The target is a helix-turn-helix domain-containing protein from Bacillales: MEYTNIQKIEDVILKTLNSALNNGLVKEWLSLSEAAKYIGVSYNTFIKFRHMGLKVCEIDGIKRVSRKEIDSFLESHSF

The starting antibody Fv, with its heavy chain (HC) and light chain (LC) each numbered sequentially, is: VH: EVKLVESGGGLVQPGGSLRLSCATSGFTFSDYFMAWVRQPPGKALEWLAFITNNPKEPTTDYSASVKGRFTISRDNSQSILYLQMNTLRAEDSATYYCARISPLLAVMDYWGQGTLVTVSA VL: QVLMTQTPLSLPVSLGDQASISCRSSQSLQFLKGFIDLEWYLQKPGQSPKLLIYKASDRASGVPDRFSGSGSGTDFTLKISRVEAEDLGVYYCFQDLSTPPTFGGGTKLEIK

The predicted pose of the binder on its target:
């Protein structure tokens, strides 16, 4: 995939996220700060979860994590 | 040898401003998160703020006691952490420490010696 | 905010004594299985704080094994098996599970 195509994919992702917020849909792809808030922990604690195996998507320095990945991670580490 | 050295403290009037610096050496500054913690004379430690290492858009957060008045920032090219303190109050009088945060453990593993800020009329 | 309550405020000891310091949090610091977000710091007289314990029980690099941390949920303990002169100072517990991160009020370990 060429650089121009990667840029277009990033733009589509951002537009889709903004549209879902405007339409009242639940945001699936979260920034790291939003993910920490979603889980109910501090940012630094969220970073510890990355080292416990929580997967983060990174494209050209932009980091996102899906709610599905978060929920799976939490379920696998639940009591 | 990991070193963190705070400077910029001093005597200031209420409502005034100060900018604290934390000069670092002995580690790759741009790999670490950083924090500010203060301690009023004879009292407990109080966490103030942290900043991540992202060079374009670092994540920051603040305690409620300083949010809106203090700004944490960093210069990765100079390996310096800053704390801009505006609208200072008497209750801001304290020794101010910088600390580095290990991104693996997310703990404050090294602290500076502190710089004293005194806010009095 | 998570309130961290330390007891005692002052702990006078003789050198060689065993010391025990308590920290209680207003909510559980054990969010996930295998993870407890509780740290202990020591501030020696005239010095800046230094990390002793993280994850409630793991000793930081260079910390002697006479220091041990334990506890779960809301109740945590730091023990010193034989107090030495270099152990004197103020001990703080600290949580960074929930924003804002908070310290306990401190426990001063001092000579009788």
């Amino acid at each position: 995939m060429e650089y121009t195509n990667i840029q277009k994919i990033e733009d589509v992702i951002l537009k889709t996220l903004n549209s879902a917020l405007n339409n009242g849909l639940v945001k699936e792809w979260l920034s790291l700060s939003e993910a920490a808030k979603y889980i109910g922990v501090s940012y630094n604690t969220f970073i510890k979860f990355r080292h416990m195996g929580l997967k983060v998507c990174e494209i050209d320095g932009i980091k996102r994590v899906s709610r599905k990945e978060i929920d799976s991670f939490l379920e696998s580490h639940s009591f | 040898e990991v070193k963190l050295v705070e400077s910029g403290g001093g005597l200031v009037q209420p409502g005034g401003s100060l900018r604290l610096s934390c000069a670092t050496s002995g580690f790759t500054f741009s790999d670490y998160f950083m924090a500010w913690v203060r301690q009023p004379p004879g009292k407990a430690l109080e966490w103030l703020a942290f900043i991540t290492n992202n060079p374009k858009e670092p994540t920051t957060d603040y305690s409620a006691s300083v949010k809106g008045r203090f700004t944490i920032s960093r210069d990765n090219s100079q390996s310096i952490l800053y704390l801009q303190m505006n609208t200072l109050r008497a209750e801001d009088s304290a020794t101010y420490y910088c600390a580095r945060i290990s991104p693996l453990l997310a703990v404050m593993d090294y602290w500076g010696q502190g710089t004293l800020v005194t806010v009095s009329a | 905010q998570v309130l961290m309550t330390q007891t005692p405020l002052s702990l006078p000891v003789s050198l060689g004594d065993q010391a025990s310091i308590s920290c209680r949090s207003s909510q559980s610091l054990q969010f996930l299985k295998g993870f407890i977000d509780l740290e202990w710091y020591l501030q020696k007289p005239g010095q800046s704080p230094k990390l002793l314990i993280y994850k409630a029980s793991d000793r930081a690099s260079g910390v002697p094994d006479r220091f041990s941390g334990s506890g779960s949920g809301t109740d945590f303990t730091l023990k010193i098996s034989r107090v030495e002169a270099e152990d004197l100072g103020v001990y703080y517990c600290f949580q960074d599970l929930s924003t804002p991160p908070t310290f306990g009020g401190g426990t001063k370990l001092e000579i009788k």

Everything said here about structure and binding comes from computational prediction, not measurement.

Does T to N at HC position 52 make the binder stick better to the target? Yes, predicted binding improves greatly. HC T52 only rests against target Y43, whereas the asparagine amide adds a hydrogen bond to it. Nearby, HC N54 now bonds to the backbone of target G61, and HC K56 forms a backbone hydrogen bond and a salt bridge with target D60. The replacement seems to settle this HC loop onto the target, and the candidate becomes the incumbent.

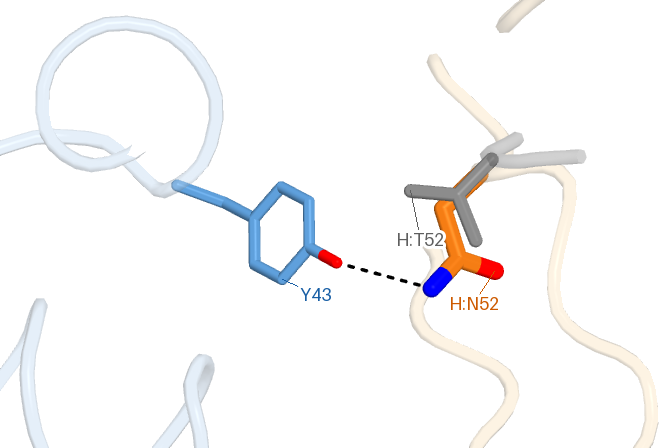
T to N at HC position 52 beside target Y43, with the old side chain gray, the new one orange and target residues blue. In every panel, a dashed line is a polar contact in that particular model; the text follows the consensus of the predictions, so the two can differ.

How does F to Y at LC position 35 change binding? It erodes predicted binding. LC F35 nestles among target T45, K48, F49 and M52. Tyrosine gains a hydrogen bond to K48 but loses touch with T45 and F49, suggesting that accommodating the hydroxyl costs more in packing than the bond repays.

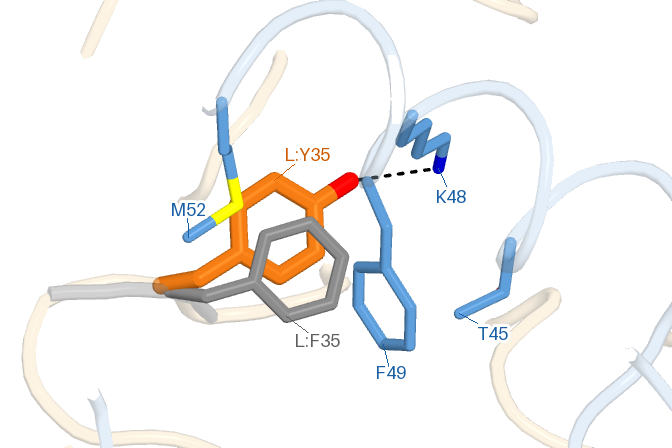
F to Y at LC position 35, with target T45, K48, F49 and M52.

What is the effect of K to P at LC position 33? Predicted affinity decreases. Both residues lie against target H77 and F79, but only lysine makes a backbone-to-backbone hydrogen bond with H77. Proline has no amide hydrogen to donate and restricts the backbone, either of which could explain the loss.

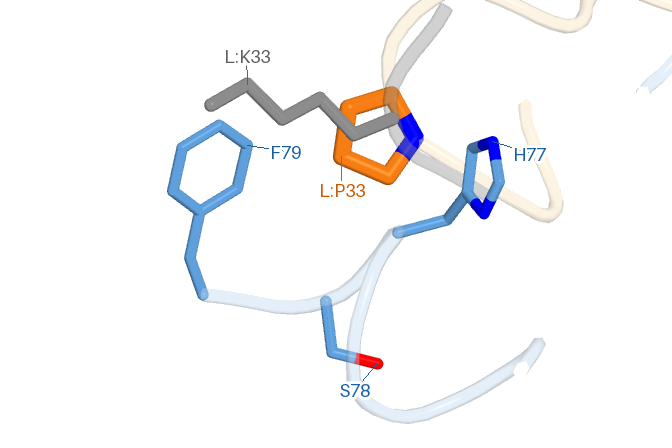
K to P at LC position 33, with target H77, S78 and F79.

Does E to V at HC position 57 help or hurt? It hurts predicted binding. HC E57 leans on target I62, bonds to the backbone of K63 and forms a salt bridge with R64. Valine, short and uncharged, makes no lasting contact, and the links from HC N54 and K56 to target G61 and D60 vanish too. The glutamate probably anchors its neighbours.

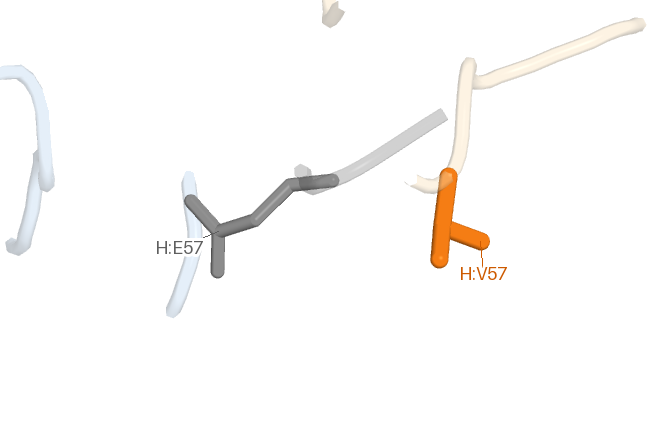
E to V at HC position 57, with the old binder laid onto the new pose and no target residue near enough to draw.

True or false: combining N to D at HC position 52, P to K at HC position 103 and T to L at LC position 99 boosts affinity? False; predicted affinity falls sharply. HC D52 keeps the hydrogen bond to target Y43, HC K103 keeps the backbone bond to target H51, and LC L99 still only grazes target S42. LC D96 gains packing on target N44, but HC N54 and K56 lose their bonds to target G61 and D60. The new charge at HC position 52 may unsettle that loop, though no single replacement can be blamed.

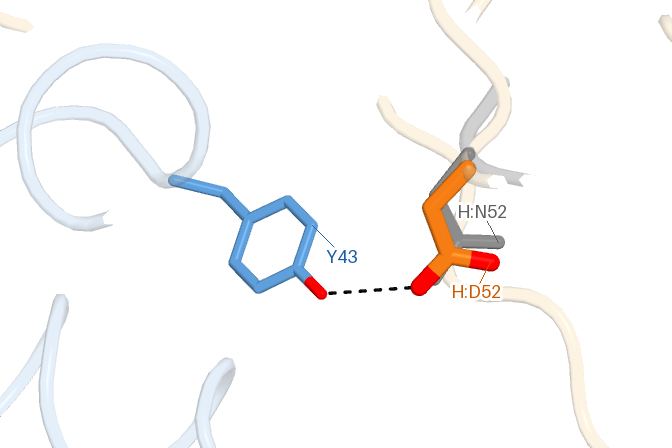
N to D at HC position 52, with target Y43.

Does L to G at HC position 105 make the binder hold on better? No, predicted binding stays roughly where it was. Leucine only brushes target K48, and glycine brushes K48 and H51. This side chain apparently contributes little, and the incumbent keeps its leucine.

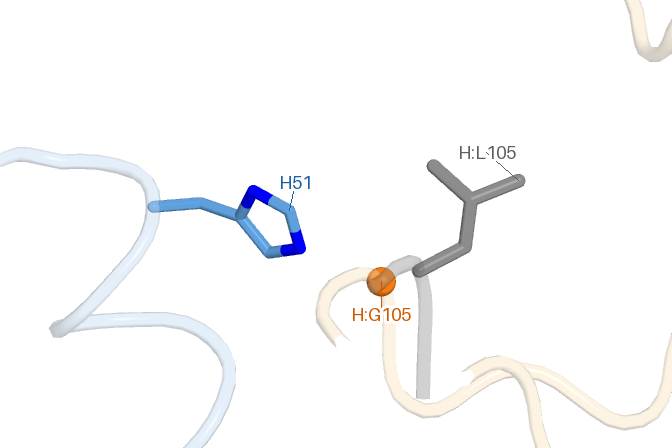
L to G at HC position 105, with target H51.

How does P to T at HC position 103 alter binding? It weakens binding in the model. The backbone hydrogen bond to target H51 gives way to a faint touch on I47, and HC A106 slips off target N44. The loop may sit differently with threonine, but the bond does not strictly require proline, since lysine retains it in the earlier combination.

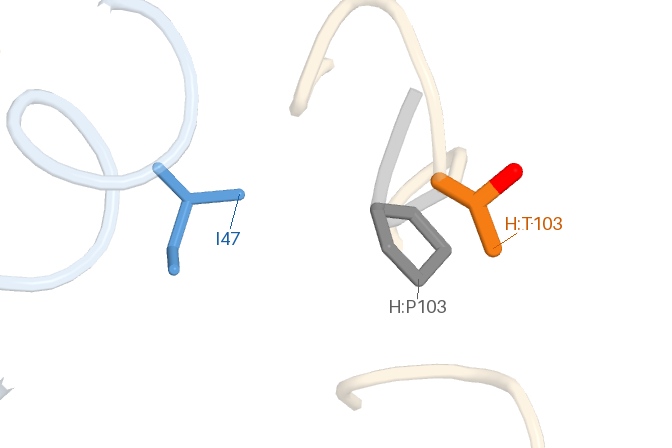
P to T at HC position 103, with target I47.

What is the joint effect of L to F at HC position 105, L to F at LC position 32 and F to Q at LC position 35? Predicted affinity decreases steeply, and the binder cannot be placed reliably. In the incumbent, LC L32 fits among target F49, F73, L74 and H77, LC F35 shares F49 with it, and HC L105 is peripheral. A bulkier ring and a polar amide could both disturb this hydrophobic patch, but there are no dependable new contacts to confirm that.

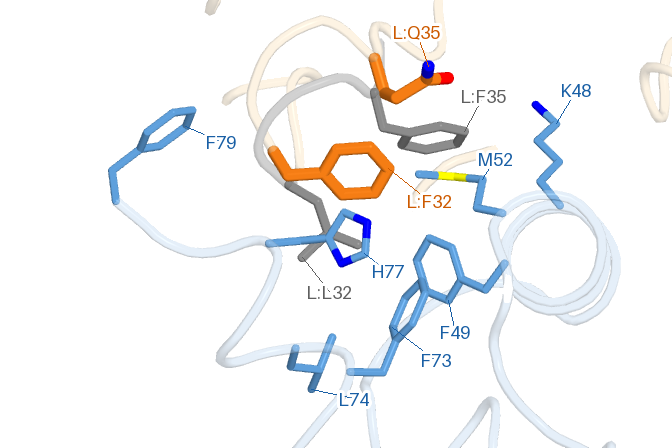
L to F at LC position 32 and F to Q at LC position 35, with target K48, F49, M52, F73, L74, H77 and F79.

Do K to S at HC position 56, D to N at LC position 96 and S to T at LC position 98 together help or hurt? They hurt, by prediction. HC S56 gives up lysine's salt bridge and hydrogen bond with target D60 and barely reaches I62. LC N96 keeps its bonds to target S42 and T45 but loses the one to N44. LC position 98 stays marginal, now skimming target G40 as well as S42. Either loss of charge could contribute.

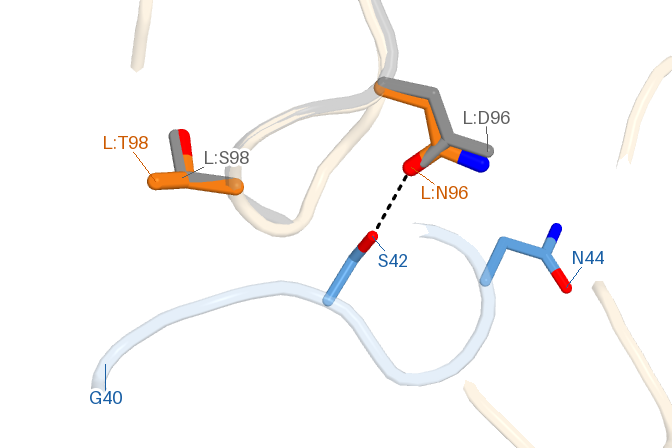
D to N at LC position 96 and S to T at LC position 98, with target G40, S42 and N44.

True or false: D to V at LC position 96 raises affinity? False; computed affinity goes down. The backbone bonds to target S42 and T45 survive, but valine cannot reproduce aspartate's side-chain hydrogen bonds to S42 and N44. New packing of LC D37 on target K48 does not compensate. Since asparagine also misses N44, this polar spot seems to suit a carboxylate.

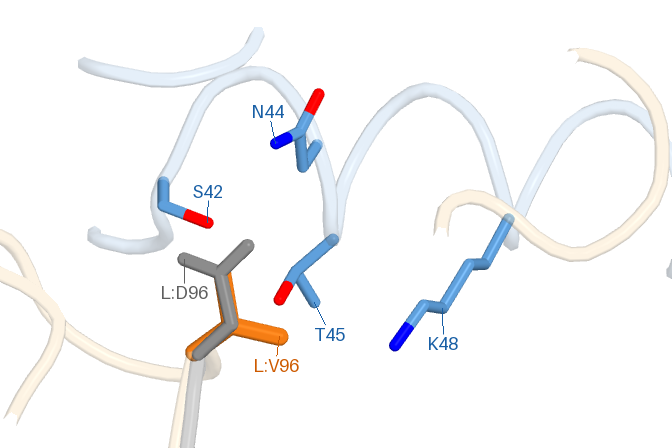
D to V at LC position 96, with target S42, N44, T45 and K48.

Does S to L at LC position 98 make the binder stick better? No, predicted binding is about the same. A glancing contact with target S42 becomes a glancing contact with G40. The larger side chain apparently finds nothing to fill, so the incumbent keeps serine.

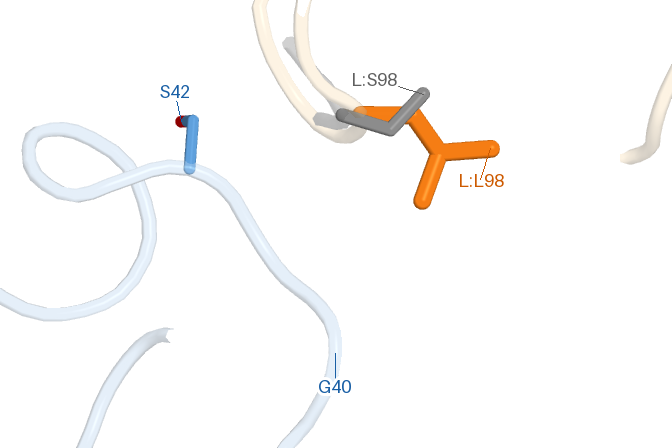
S to L at LC position 98, with target G40 and S42.

How do L to W at HC position 104, L to A at LC position 32 and E to K at LC position 39 together change binding? They erode modelled binding. HC W104 still lies against target H51 but lacks leucine's backbone bond to it. LC A32 withdraws from target F49, F73 and L74 and scarcely meets H77. LC K39 replaces a salt bridge to target K48 with a nearby like charge. LC K33 also stops packing on target H77, and LC D37 loses its bond to target T45. Each replacement plausibly costs something, in unknown shares.

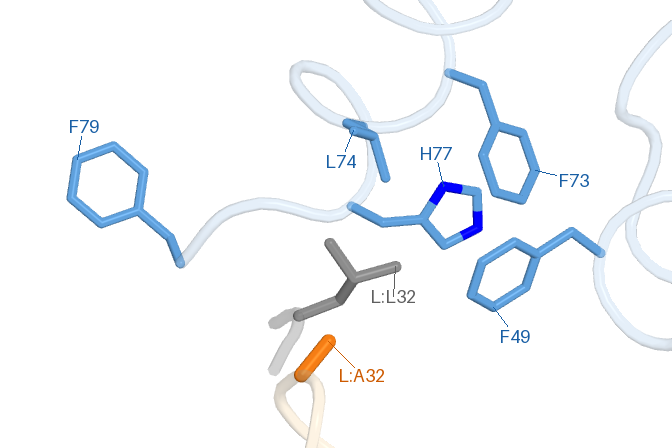
L to A at LC position 32, with target F49, F73, L74, H77 and F79.

What is the combined effect of N to A at HC position 52, I to V at HC position 101 and D to Y at LC position 37? Predicted affinity drops greatly, and no trustworthy binding arrangement emerges. Alanine cannot make the side-chain bond from HC N52 to target Y43, and tyrosine lacks the charge that pairs LC D37, also bonded to target T45, with target K48. HC I101 hardly meets target N44, so the polar losses are the likelier causes, although none is isolated.

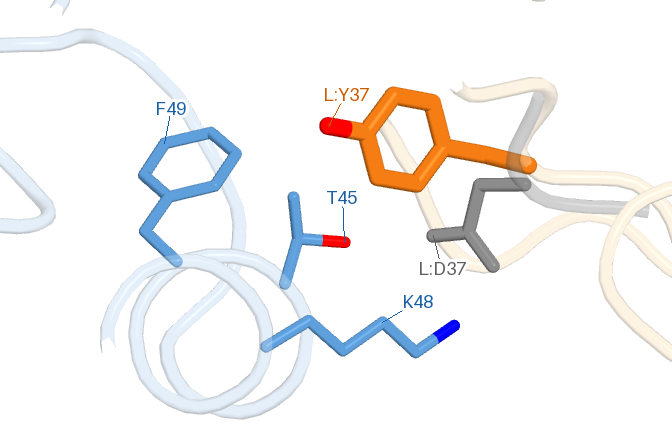
D to Y at LC position 37, with target T45, K48 and F49.

Does A to V at HC position 106 help or hurt? It helps predicted binding. Valine keeps alanine's contacts with target N44 and K48 and also reaches I47. Filling that space along the helix seems to outweigh the loss of the hydrogen bond between LC D37 and target T45. This candidate becomes the incumbent.

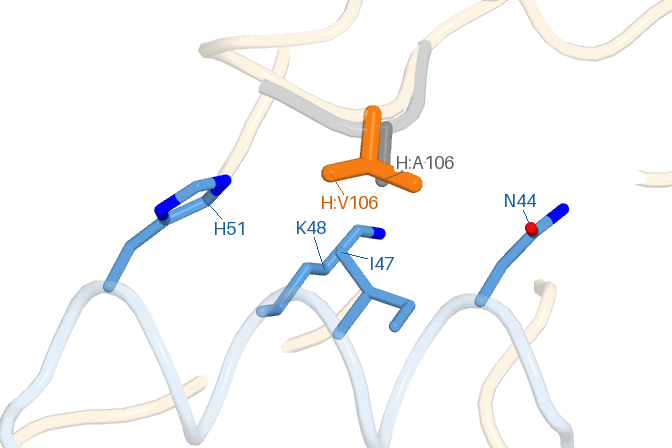
A to V at HC position 106, with target N44, I47, K48 and H51.

True or false: combining V to L at HC position 106, F to G at LC position 31 and F to E at LC position 35 boosts affinity? False; predicted affinity goes far down. HC L106 touches the same residues as valine. However, LC G31 abandons target I39, V41 and F49, and LC E35 leaves T45, K48, F49 and M52. LC L32 and K33 pick up target M52, and LC D37 regains target T45, but LC Q30, L32 and K33 lose links to target F79, L74 and H77, respectively. Removing the aromatic rings probably dislodges this loop, so leucine's own effect remains unknown.

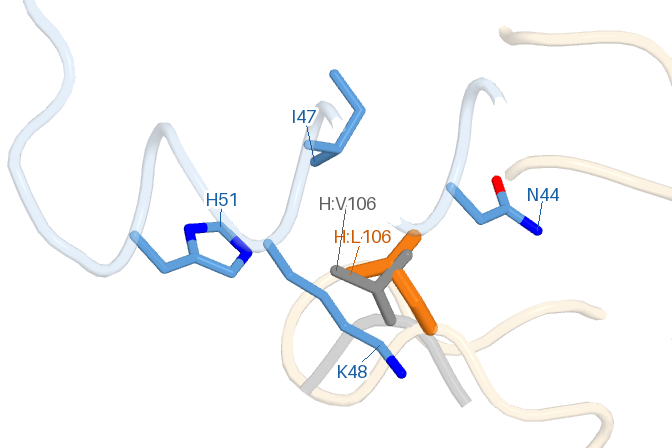
V to L at HC position 106, with target N44, I47, K48 and H51.

Do F to M at HC position 50, N to D at HC position 54 and T to S at LC position 99 together make the binder stick better? Yes, predicted binding improves. HC M50 only grazes target Y43 and N44, where phenylalanine packs. HC D54 trades a bond to the backbone of target G61 for a salt bridge with K63, while HC K56 settles against G61. The smaller LC S99 sits more snugly on target S42. The new charge pair and closer fit may explain the gain, but the credit cannot be divided. All three replacements enter the incumbent.

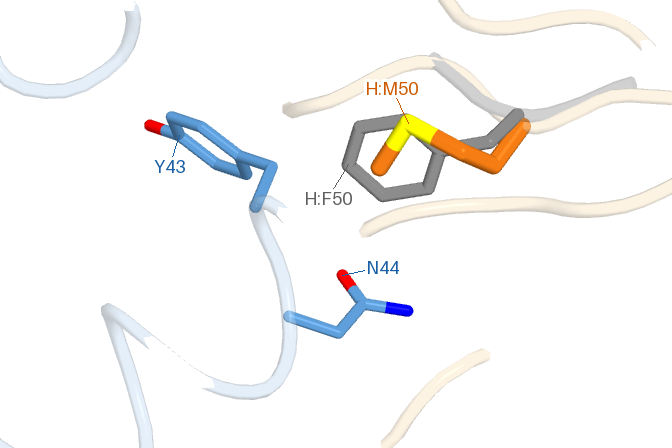
F to M at HC position 50, with target Y43 and N44.

The best design overall, predicted to bind far better than the start, carries HC M50, N52, D54 and V106 and LC S99: VH: EVKLVESGGGLVQPGGSLRLSCATSGFTFSDYFMAWVRQPPGKALEWLAMINNDPKEPTTDYSASVKGRFTISRDNSQSILYLQMNTLRAEDSATYYCARISPLLVVMDYWGQGTLVTVSA VL: QVLMTQTPLSLPVSLGDQASISCRSSQSLQFLKGFIDLEWYLQKPGQSPKLLIYKASDRASGVPDRFSGSGSGTDFTLKISRVEAEDLGVYYCFQDLSSPPTFGGGTKLEIK

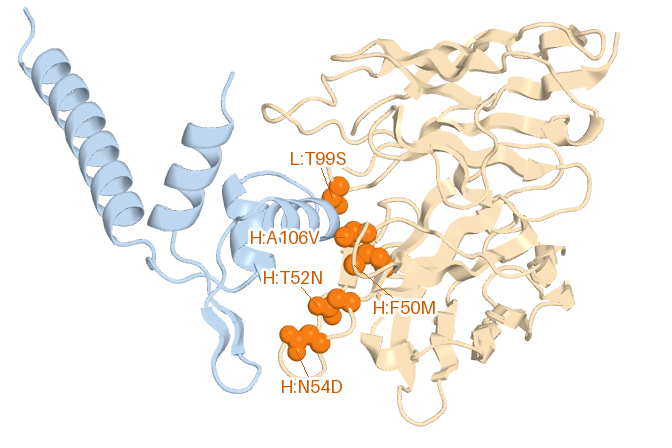
The whole final complex, with the target pale blue, the binder pale orange and side chains that differ from the start as orange spheres.

The predictions favor hydrophobic cover around target F49, supplied by LC F31, L32 and F35, and a modest branched side chain, HC V106, beside target I47. They favor asparagine at HC position 52 for target Y43, and matched charges along target D60, K63 and R64, supplied by HC K56, D54 and E57. Acidic LC D37 and E39 suit target K48, and LC D96 suits target S42 and N44. The evidence is firmest for LC F35 and D96 and HC N52, E57 and V106, each tested by a lone replacement.

The predictions disfavor proline at LC position 33 and threonine at HC position 103, which lose backbone bonds to target H77 and H51. They also argue against stripping or reversing the paired charges, or adding polarity at LC position 35. The replacements tried alone at HC position 105 and LC position 98 make little predicted difference.